# Substitutions in a minibinder against a PIN domain protein

The target is a PIN domain protein from Methanobacteriaceae.

Target sequence: MIFADSSFLIAYFNENDQWHKQSLKVAMLIKNREKVISNLIISETVTNIGSLLRGKAGNITYNHLIKNYHVIYDNKIRSNNAMKIYLKYDGGLSLADSLSIQIMNEQNITEIASFDSDFDKVKKSKGFFNLRRSSIF

Starting binder sequence: MTDDDIDEFASSDSDLNEDTRFMAFALMYRIAKSDGDKEMMAELLRRARKIFGSDWIDRMLDQ

Structure prediction before any mutation:
Amino acid sequence: MIFADSSFLIAYFNENDQWHKQSLKVAMLIKNREKVISNLIISETVTNIGSLLRGKAGNITYNHLIKNYHVIYDNKIRSNNAMKIYLKYDGGLSLADSLSIQIMNEQNITEIASFDSDFDKVKKSKGFFNLRRSSIF
Amino acid sequence: MTDDDIDEFASSDSDLNEDTRFMAFALMYRIAKSDGDKEMMAELLRRARKIFGSDWIDRMLDQ
């Protein structure tokens, strides 16, 4: 299993994203992997695409994510544990990133598709693998 | 994704500029390709050629 971050998904769906070409290469590398996201990753991705391309494009993106990704939804206990991660990094990870790490820990997922350098803090301490431009080439 | 979704972005009555329409078609094509939906891919290419010309296909196929 691999976790997908909103920075990867937004780059994949937005042709004008600075990471778009790189995201296509990452998508090919993970094509046959089971892909996991949280409801907060859906929220960030759909909101971004809908702001760029109108609500219909956001809805198309939403339906695609629900169909093709394993979605792990938040709950009160999971949110509280994600908040502990958020505090551990002193707000240096967003709440969405903190929830992503919490889910990865729960599911024993060690790989993340992301272009967000904030995950470098977690990679050093947790041994997570981040698929980035430099790690692909 | 449905024909009605495509129609919304294809309509000349839309208040969308051409860049936004192009990006929306690229999004829809990429999703259809990810889903393995060859019929929807073909429909999107046919409609996009009418709207954007044949150069659109070259940009999508080079990715």
């Amino acid at each position: 299993m691999i976790f997908a971050d909103s920075s990867f998904l937004i780059a994949y769906f937005n042709e004008n994203d600075q990471w778009h070409k790189q995201s296509l290469k990452v998508a090919m590398l993970i094509k046959n992997r089971e892909k996991v996201i949280s409801n907060l990753i859906i929220s960030e991705t759909v909101t971004n695409i809908g702001s760029l391309l109108r609500g219909k494009a956001g809805n198309i993106t939403y339906n695609h994510l629900i169909k093709n990704y394993h979605v792990i939804y938040d709950n009160k206990i999971r949110s509280n544990n994600a908040m502990k991660i958020y505090l551990k990094y002193d707000g240096g990870l967003s709440l969405a990133d903190s929830l992503s790490i919490q889910i990865m820990n729960e599911q024993n997922i060690t790989e993340i598709a992301s272009f967000d350098s904030d995950f470098d803090k977690v990679k050093k301490s947790k041994g997570f693998f981040n698929l980035r431009r430099s790690s692909i080439f | 994704m449905t024909d009605d979704d495509i129609d919304e972005f294809a309509s000349s009555d839309s208040d969308l500029n051409e860049d936004t329409r192009f990006m929306a078609f690229a999004l829809m094509y990429r999703i259809a390709k990810s889903d393995g939906d060859k019929e929807m891919m073909a429909e999107l290419l046919r409609r996009a050629r009418k709207i954007f010309g044949s150069d659109w296909i070259d940009r999508m196929l080079d990715q």

All structures and outcomes here are computed predictions, not measurements of binding.

## Round 1: E8F

E8F, in the binder's first helix, ranks better than the starting design and becomes the running best. Glu8 forms a salt bridge with target Lys56, whereas Phe8 keeps only the packing against it. Lysine has a long hydrocarbon stem, and covering it with a ring may be worth more than an exposed charge pair.

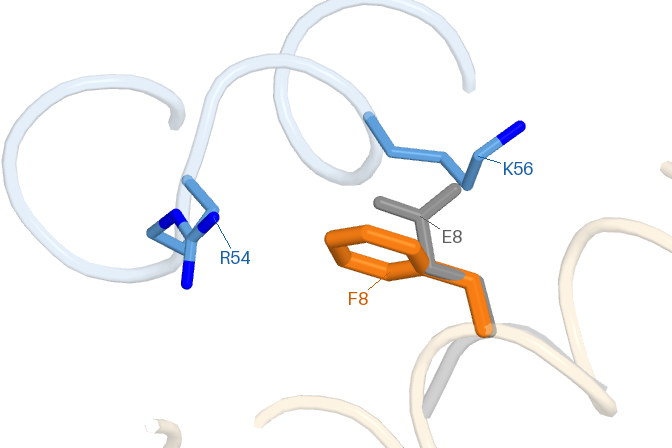
E8F beside target Arg54 and Lys56, with the old side chain gray, the new one orange and target residues blue. The close-ups each come from a single predicted structure, whose polar contacts are dashed; the text follows the consensus of the predictions, so the two can differ.

## Round 2: L27Y

With L27Y, in the second helix, the design ranks far worse. Leu27 rests on target Phe13. Tyrosine also reaches target Ile49, Leu53, Ala57 and Ile60, and hydrogen-bonds to Thr61 and the nearby backbone. However, binder Met28 loses target Ile60 and binder Gln63 loses target Leu24, suggesting that the ring fits only by disturbing the rest of the interface.

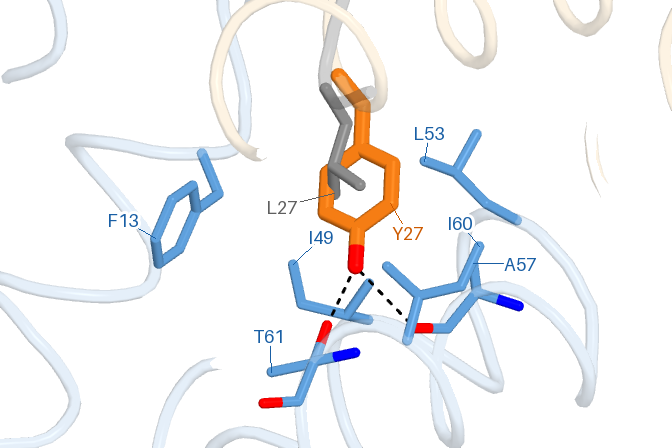
L27Y among target Phe13, Ile49, Leu53, Ala57, Ile60 and Thr61.

## Round 3: D5M and L27F

Together, D5M and L27F rank worse. Phe27 reaches the same hydrophobic residues as tyrosine did, while binder Thr20 loses target Leu53. In the first helix, Met5 keeps its contact with target Ile60 but cannot replace the salt bridge from Asp5 to target Lys56. Either crowding or the lost charge could be responsible.

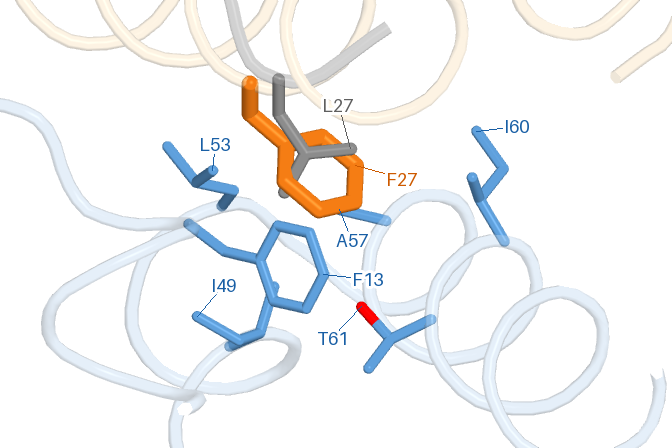
L27F among target Phe13, Ile49, Leu53, Ala57, Ile60 and Thr61.

## Round 4: M23Q

M23Q leaves the ranking about the same and is not kept. Met23, in the second helix, lies against target Asn16, Leu52 and Leu53. Glutamine retains Leu53, gives up Leu52 and hydrogen-bonds to Asn16, apparently an even trade where polar and nonpolar surfaces meet.

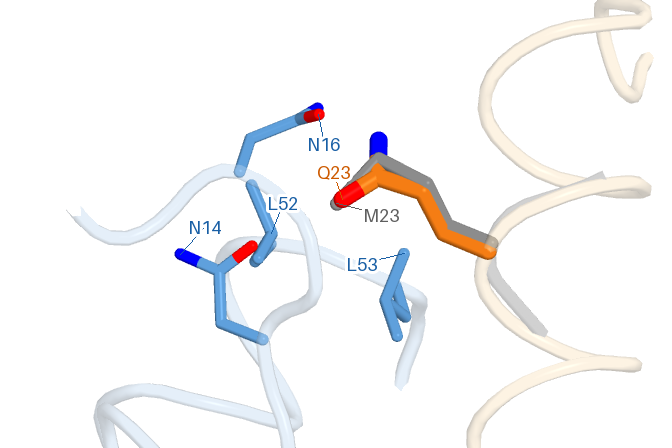
M23Q near target Asn14, Asn16, Leu52 and Leu53.

## Round 5: F9N and L27D

The pairing of F9N with L27D ranks far worse, and no reliable bound structure emerges. Previously, binder Phe9 covered target Lys56 and Ala57, and binder Leu27 met target Phe13. Both substitutions replace hydrophobic side chains with small polar ones, and burying an aspartate is probably costly, though their effects cannot be separated.

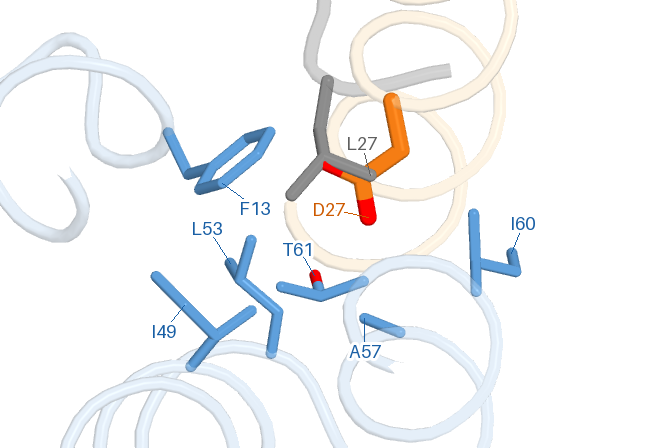
L27D laid onto the earlier design's pose, near target Phe13, Ile49, Leu53, Ala57, Ile60 and Thr61.

## Round 6: I31V and S34D

I31V and S34D, both in the second helix, rank better and join the running best. The smaller Val31 preserves isoleucine's contacts with target Phe13, Ile60 and His64. Ser34 only grazes target Tyr12 and His64, but Asp34 settles against both and hydrogen-bonds to Tyr12. A carboxylate suits these polar rings, although the trimmed side chain at 31 may also contribute.

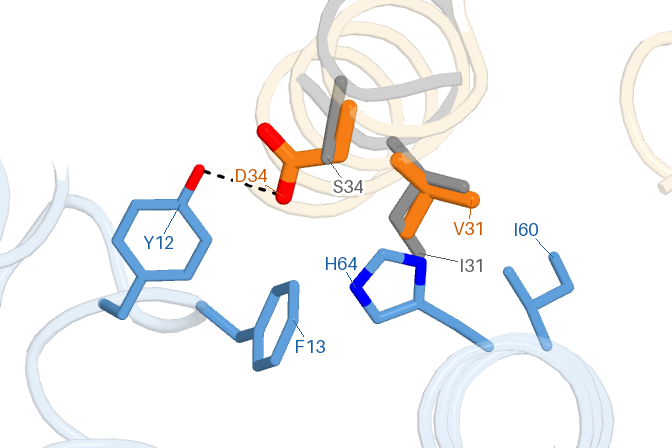
I31V and S34D with target Tyr12, Phe13, Ile60 and His64.

## Round 7: F9V and M23Q

Combining F9V with M23Q gives a design that ranks far worse. Val9 still touches target Lys56 but no longer reaches Ala57. Gln23 lies against target Glu15, Asn16 and Leu53, without methionine's contact with Leu52. Since M23Q alone made little difference earlier, losing the ring at binder position 9 is the likelier cause.

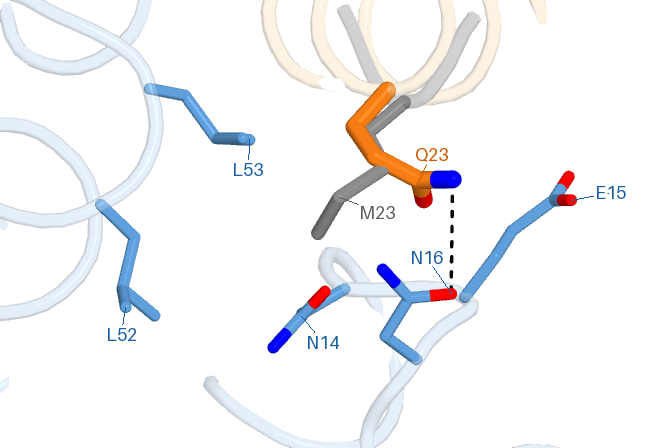
M23Q near target Asn14, Glu15, Asn16, Leu52 and Leu53.

## Round 8: F8Y and R30V

The design carrying F8Y and R30V ranks worse. Tyr8 meets target Lys56 just as phenylalanine does. In the second helix, Arg30 spans target Tyr12, Phe13 and Leu24, whereas valine falls short of Leu24. Binder Leu27 also trades target Ile60 for Ala57. The shorter reach at 30 is a plausible cause, but it is not isolated.

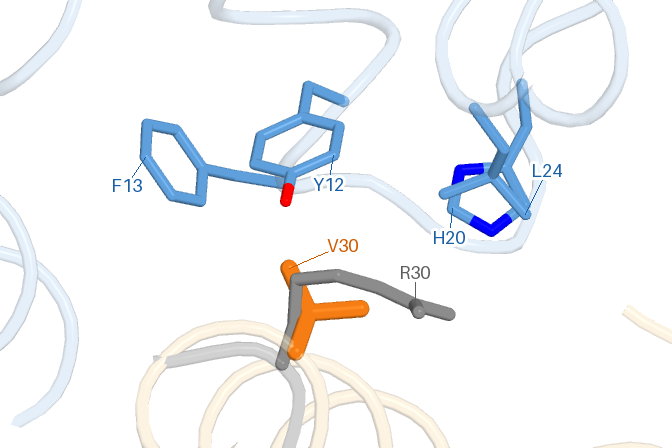
R30V beside target Tyr12, Phe13, His20 and Leu24.

## Round 9: M28I, V31M and D35Y

M28I, V31M and D35Y together rank far worse, leaving the binder's placement uncertain. In the running best, binder Met28 and Val31 share target Ile60, and binder Asp35 hydrogen-bonds to target His64 and Asn68. Added branching and bulk along this face of the second helix may spoil the fit, but no single substitution can be blamed.

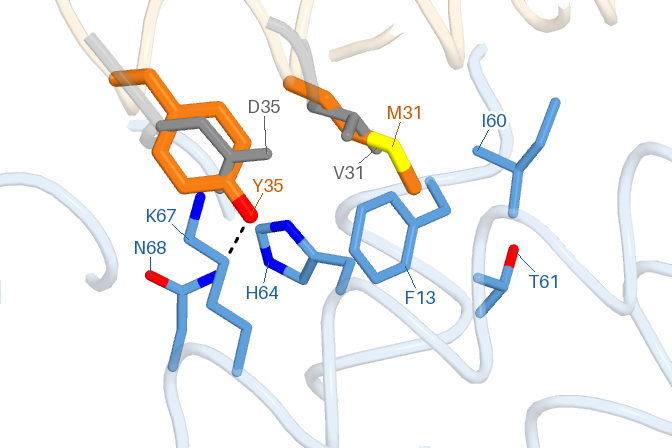
D35Y and V31M with target Phe13, Ile60, Thr61, His64, Lys67 and Asn68.

## Round 10: F9Y, A10L and I57V

With F9Y, A10L and I57V, the design ranks better, and all three are carried forward. Tyr9 keeps phenylalanine's packing on target Lys56 and Ala57, adds Leu53, and hydrogen-bonds to the backbone of Leu53 and Ala57. Binder positions 10 and 57 have no lasting target contact before or after. The new hydroxyl offers the clearest explanation, though the other substitutions could act through the binder's fold.

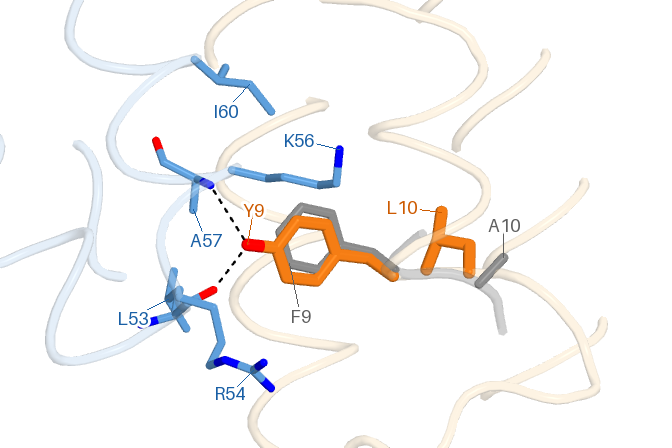
F9Y and A10L near target Leu53, Arg54, Lys56, Ala57 and Ile60.

## Round 11: A24G, E43R and M60I

The set A24G, E43R and M60I ranks worse. In both forms, binder position 24 only brushes target Leu53, position 60 only brushes target Glu15, and position 43 stays clear. Yet binder Tyr9 loses its packing on target Leu53 and Ala57. The effect looks indirect, perhaps because glycine loosens the second helix.

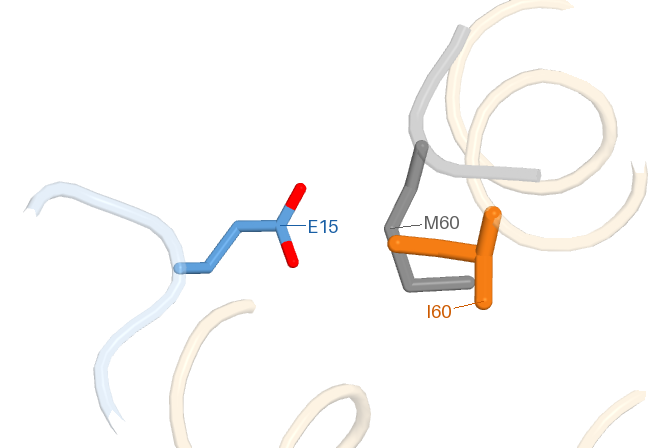
M60I near target Glu15.

## Round 12: K38T and Q63E

K38T with Q63E ranks worse. Binder position 38, in the third helix, makes no persistent target contact with either side chain. At the binder's C-terminus, Gln63 hydrogen-bonds to target Glu15 and touches Lys21, while Glu63 rests on Leu24 instead. That lost bond might matter, but so might a change within the binder from K38T.

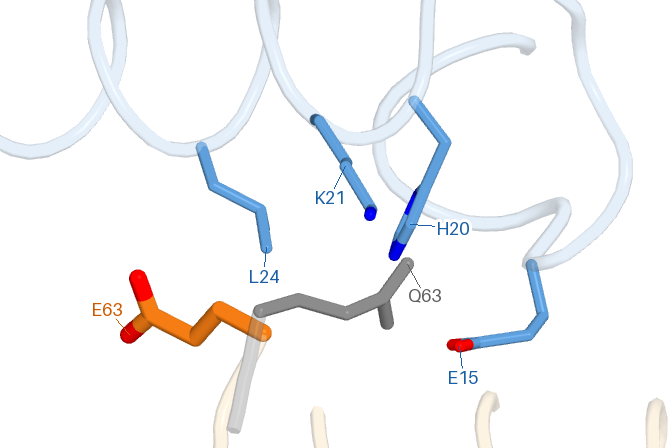
Q63E with target Glu15, His20, Lys21 and Leu24.

## Round 13: D5G, F8W and A26G

D5G, F8W and A26G yield a design that ranks far worse. Trp8 contacts target Arg54 and Lys56, as Phe8 now does. Gly5 forfeits the salt bridge to target Lys56 and the packing on Ile60, and Gly26 largely loses alanine's contact with target Glu15. The glycines may also destabilize their helices, so tryptophan's own effect is unknown.

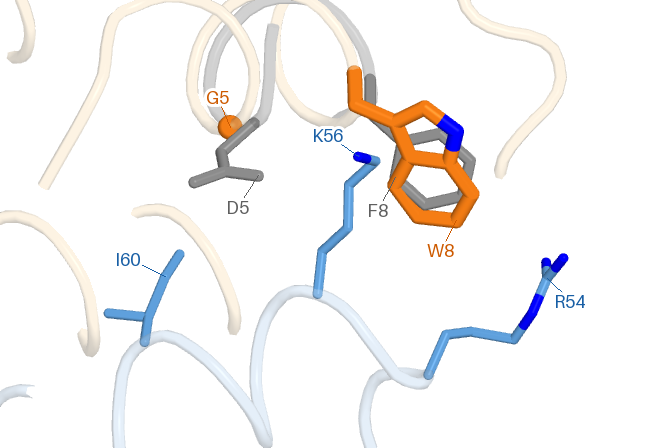
F8W and D5G beside target Arg54, Lys56 and Ile60.

## Round 14: D35N

D35N ranks about level with the running best, which stays as it is. Asparagine drops the salt bridge to target Lys67 but still lies against that residue and hydrogen-bonds to target Asn68. The charge at binder position 35 therefore seems dispensable when shape and hydrogen bonding are preserved.

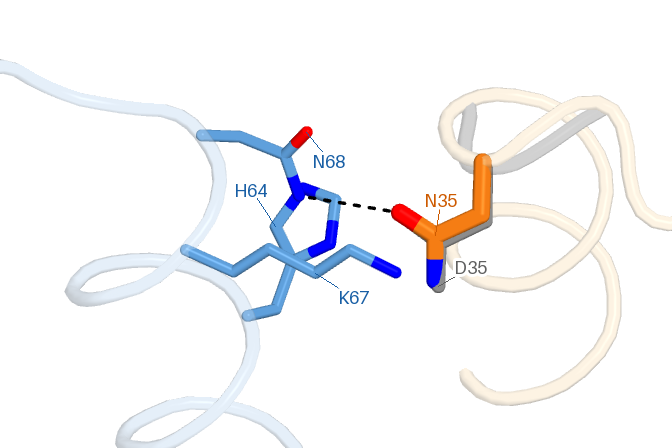
D35N with target His64, Lys67 and Asn68.

## Round 15: R30G

On its own, R30G ranks far worse. The packing of Arg30 across target Tyr12, Phe13 and Leu24 dwindles to a faint touch on Tyr12. The binder shifts, and its Gln63 loses the hydrogen bond to target Glu15. As the valine variant also suggests, a long side chain appears to brace this region, although glycine may additionally weaken the helix.

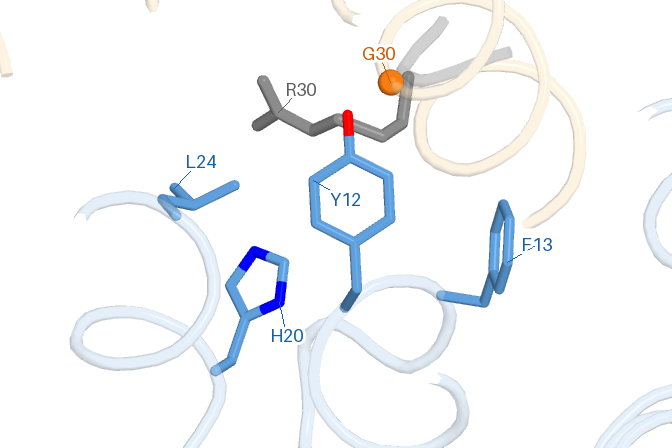
R30G beside target Tyr12, Phe13, His20 and Leu24.

## Round 16: N17P, D35N and Q63E

The ranking hardly moves with N17P, D35N and Q63E, and none is kept. Binder loop position 17 stays off the target, and Asn35 holds target Asn68 but loses Lys67. Glu63 exchanges the hydrogen bond to target Glu15 for one to His20, perhaps offsetting the repulsion from Glu15 nearby.

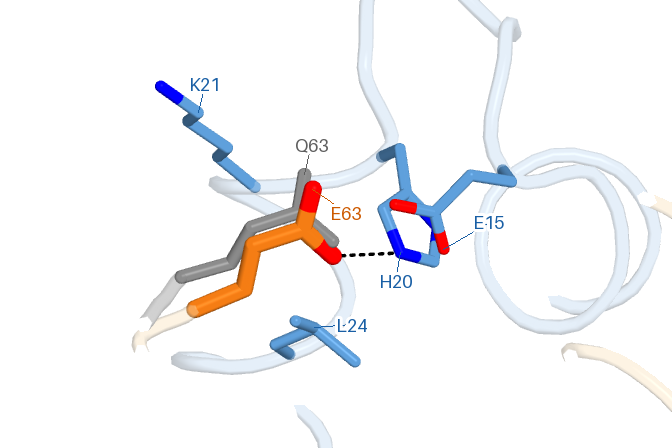
Q63E with target Glu15, His20, Lys21 and Leu24.

## Round 17: F8E, M23L and M60V

F8E, M23L and M60V together rank worse. Glu8 replaces the ring's packing on target Arg54 with a salt bridge, while binder Asp5 loses its own to target Lys56. Leu23 keeps target Asn16 and Leu53 and adds Glu15, which Val60, like Met60, scarcely touches. The result agrees with the first round's preference for phenylalanine at binder position 8, without isolating it.

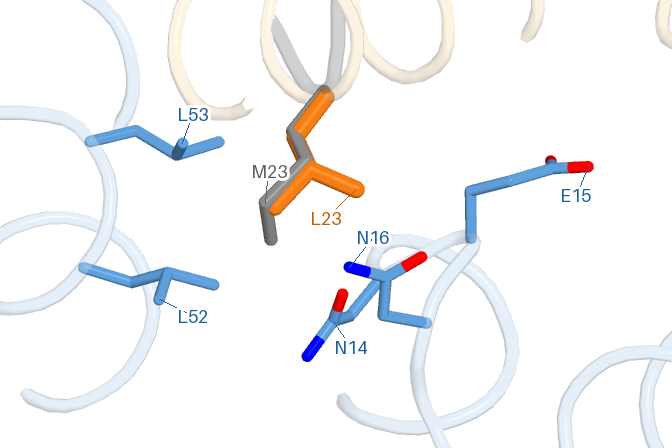
M23L near target Asn14, Glu15, Asn16, Leu52 and Leu53.

## Round 18: D55E and Q63E

D55E with Q63E ranks essentially the same, so the running best stands. Position 55, in the binder's fourth helix, makes no stable target contact as either acid. Glu63 again gives up glutamine's contacts and hydrogen-bonds to target His20, close to the like charge of Glu15.

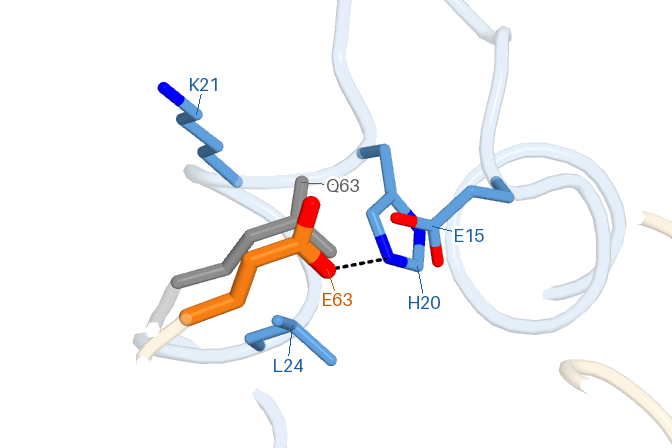
Q63E with target Glu15, His20, Lys21 and Leu24.

## Round 19: G53P and Q63E

G53P and Q63E bring no clear change in rank and are not adopted. Binder loop position 53 remains away from the target. Glu63, still near target Glu15, bonds to His20 and touches Leu24. Its repeated tolerance suggests that the decline in round 12 owes something to K38T or to the missing His20 bond, though the contacts cannot settle this.

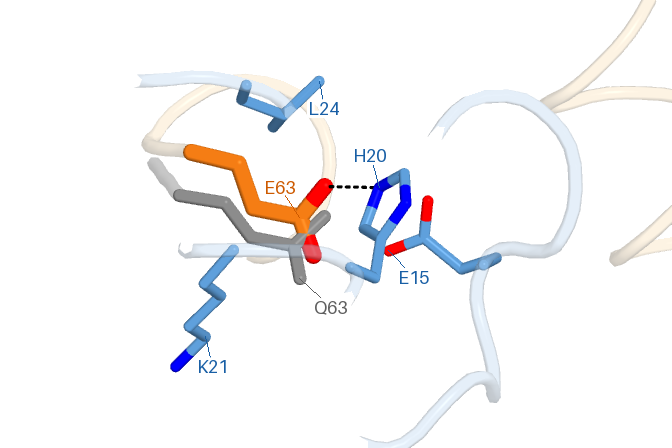
Q63E with target Glu15, His20, Lys21 and Leu24.

## The final design

The overall best comes from round 10 and carries E8F, F9Y, A10L, I31V, S34D and I57V. It ranks far better than the start, and its interface is predicted with confidence.

Final binder sequence: MTDDDIDFYLSSDSDLNEDTRFMAFALMYRVAKDDGDKEMMAELLRRARKIFGSDWVDRMLDQ

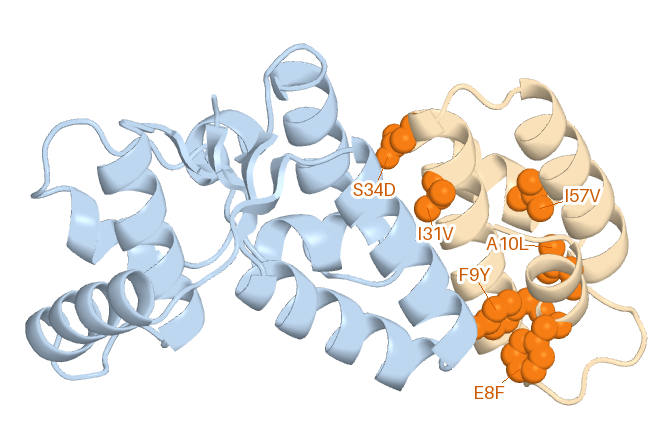
The whole final complex, with the target pale blue, the binder pale orange and side chains that differ from the start as orange spheres.

## What the target wants from a binder

The predictions favor aromatic residues on the binder's first helix: phenylalanine at 8 against target Arg54 and Lys56, and tyrosine at 9, hydrogen-bonded to the backbone of target Leu53 and Ala57. Binder Asp5 supplies a salt bridge to target Lys56, and both designs that replace it rank worse, though always alongside other changes.

On the second helix, they favor modest aliphatic side chains, Leu27 and Val31, which with Met28 cover the target surface around Phe13 and Ile60. Binder Arg30 provides the reach across target Tyr12, Phe13 and Leu24. Polar residues suit the edge, with binder Asp34 bonding to target Tyr12 and His64, and aspartate or asparagine at 35 bonding to target Asn68. Binder positions 23 and 63 can tolerate some polar alternatives.

The modelled results argue against rings or charge at binder position 27, small side chains at 9 and 30, and glycine in the contacting helices. Extra contacts alone do not earn a better rank, and they appear to help only when the surrounding fit survives.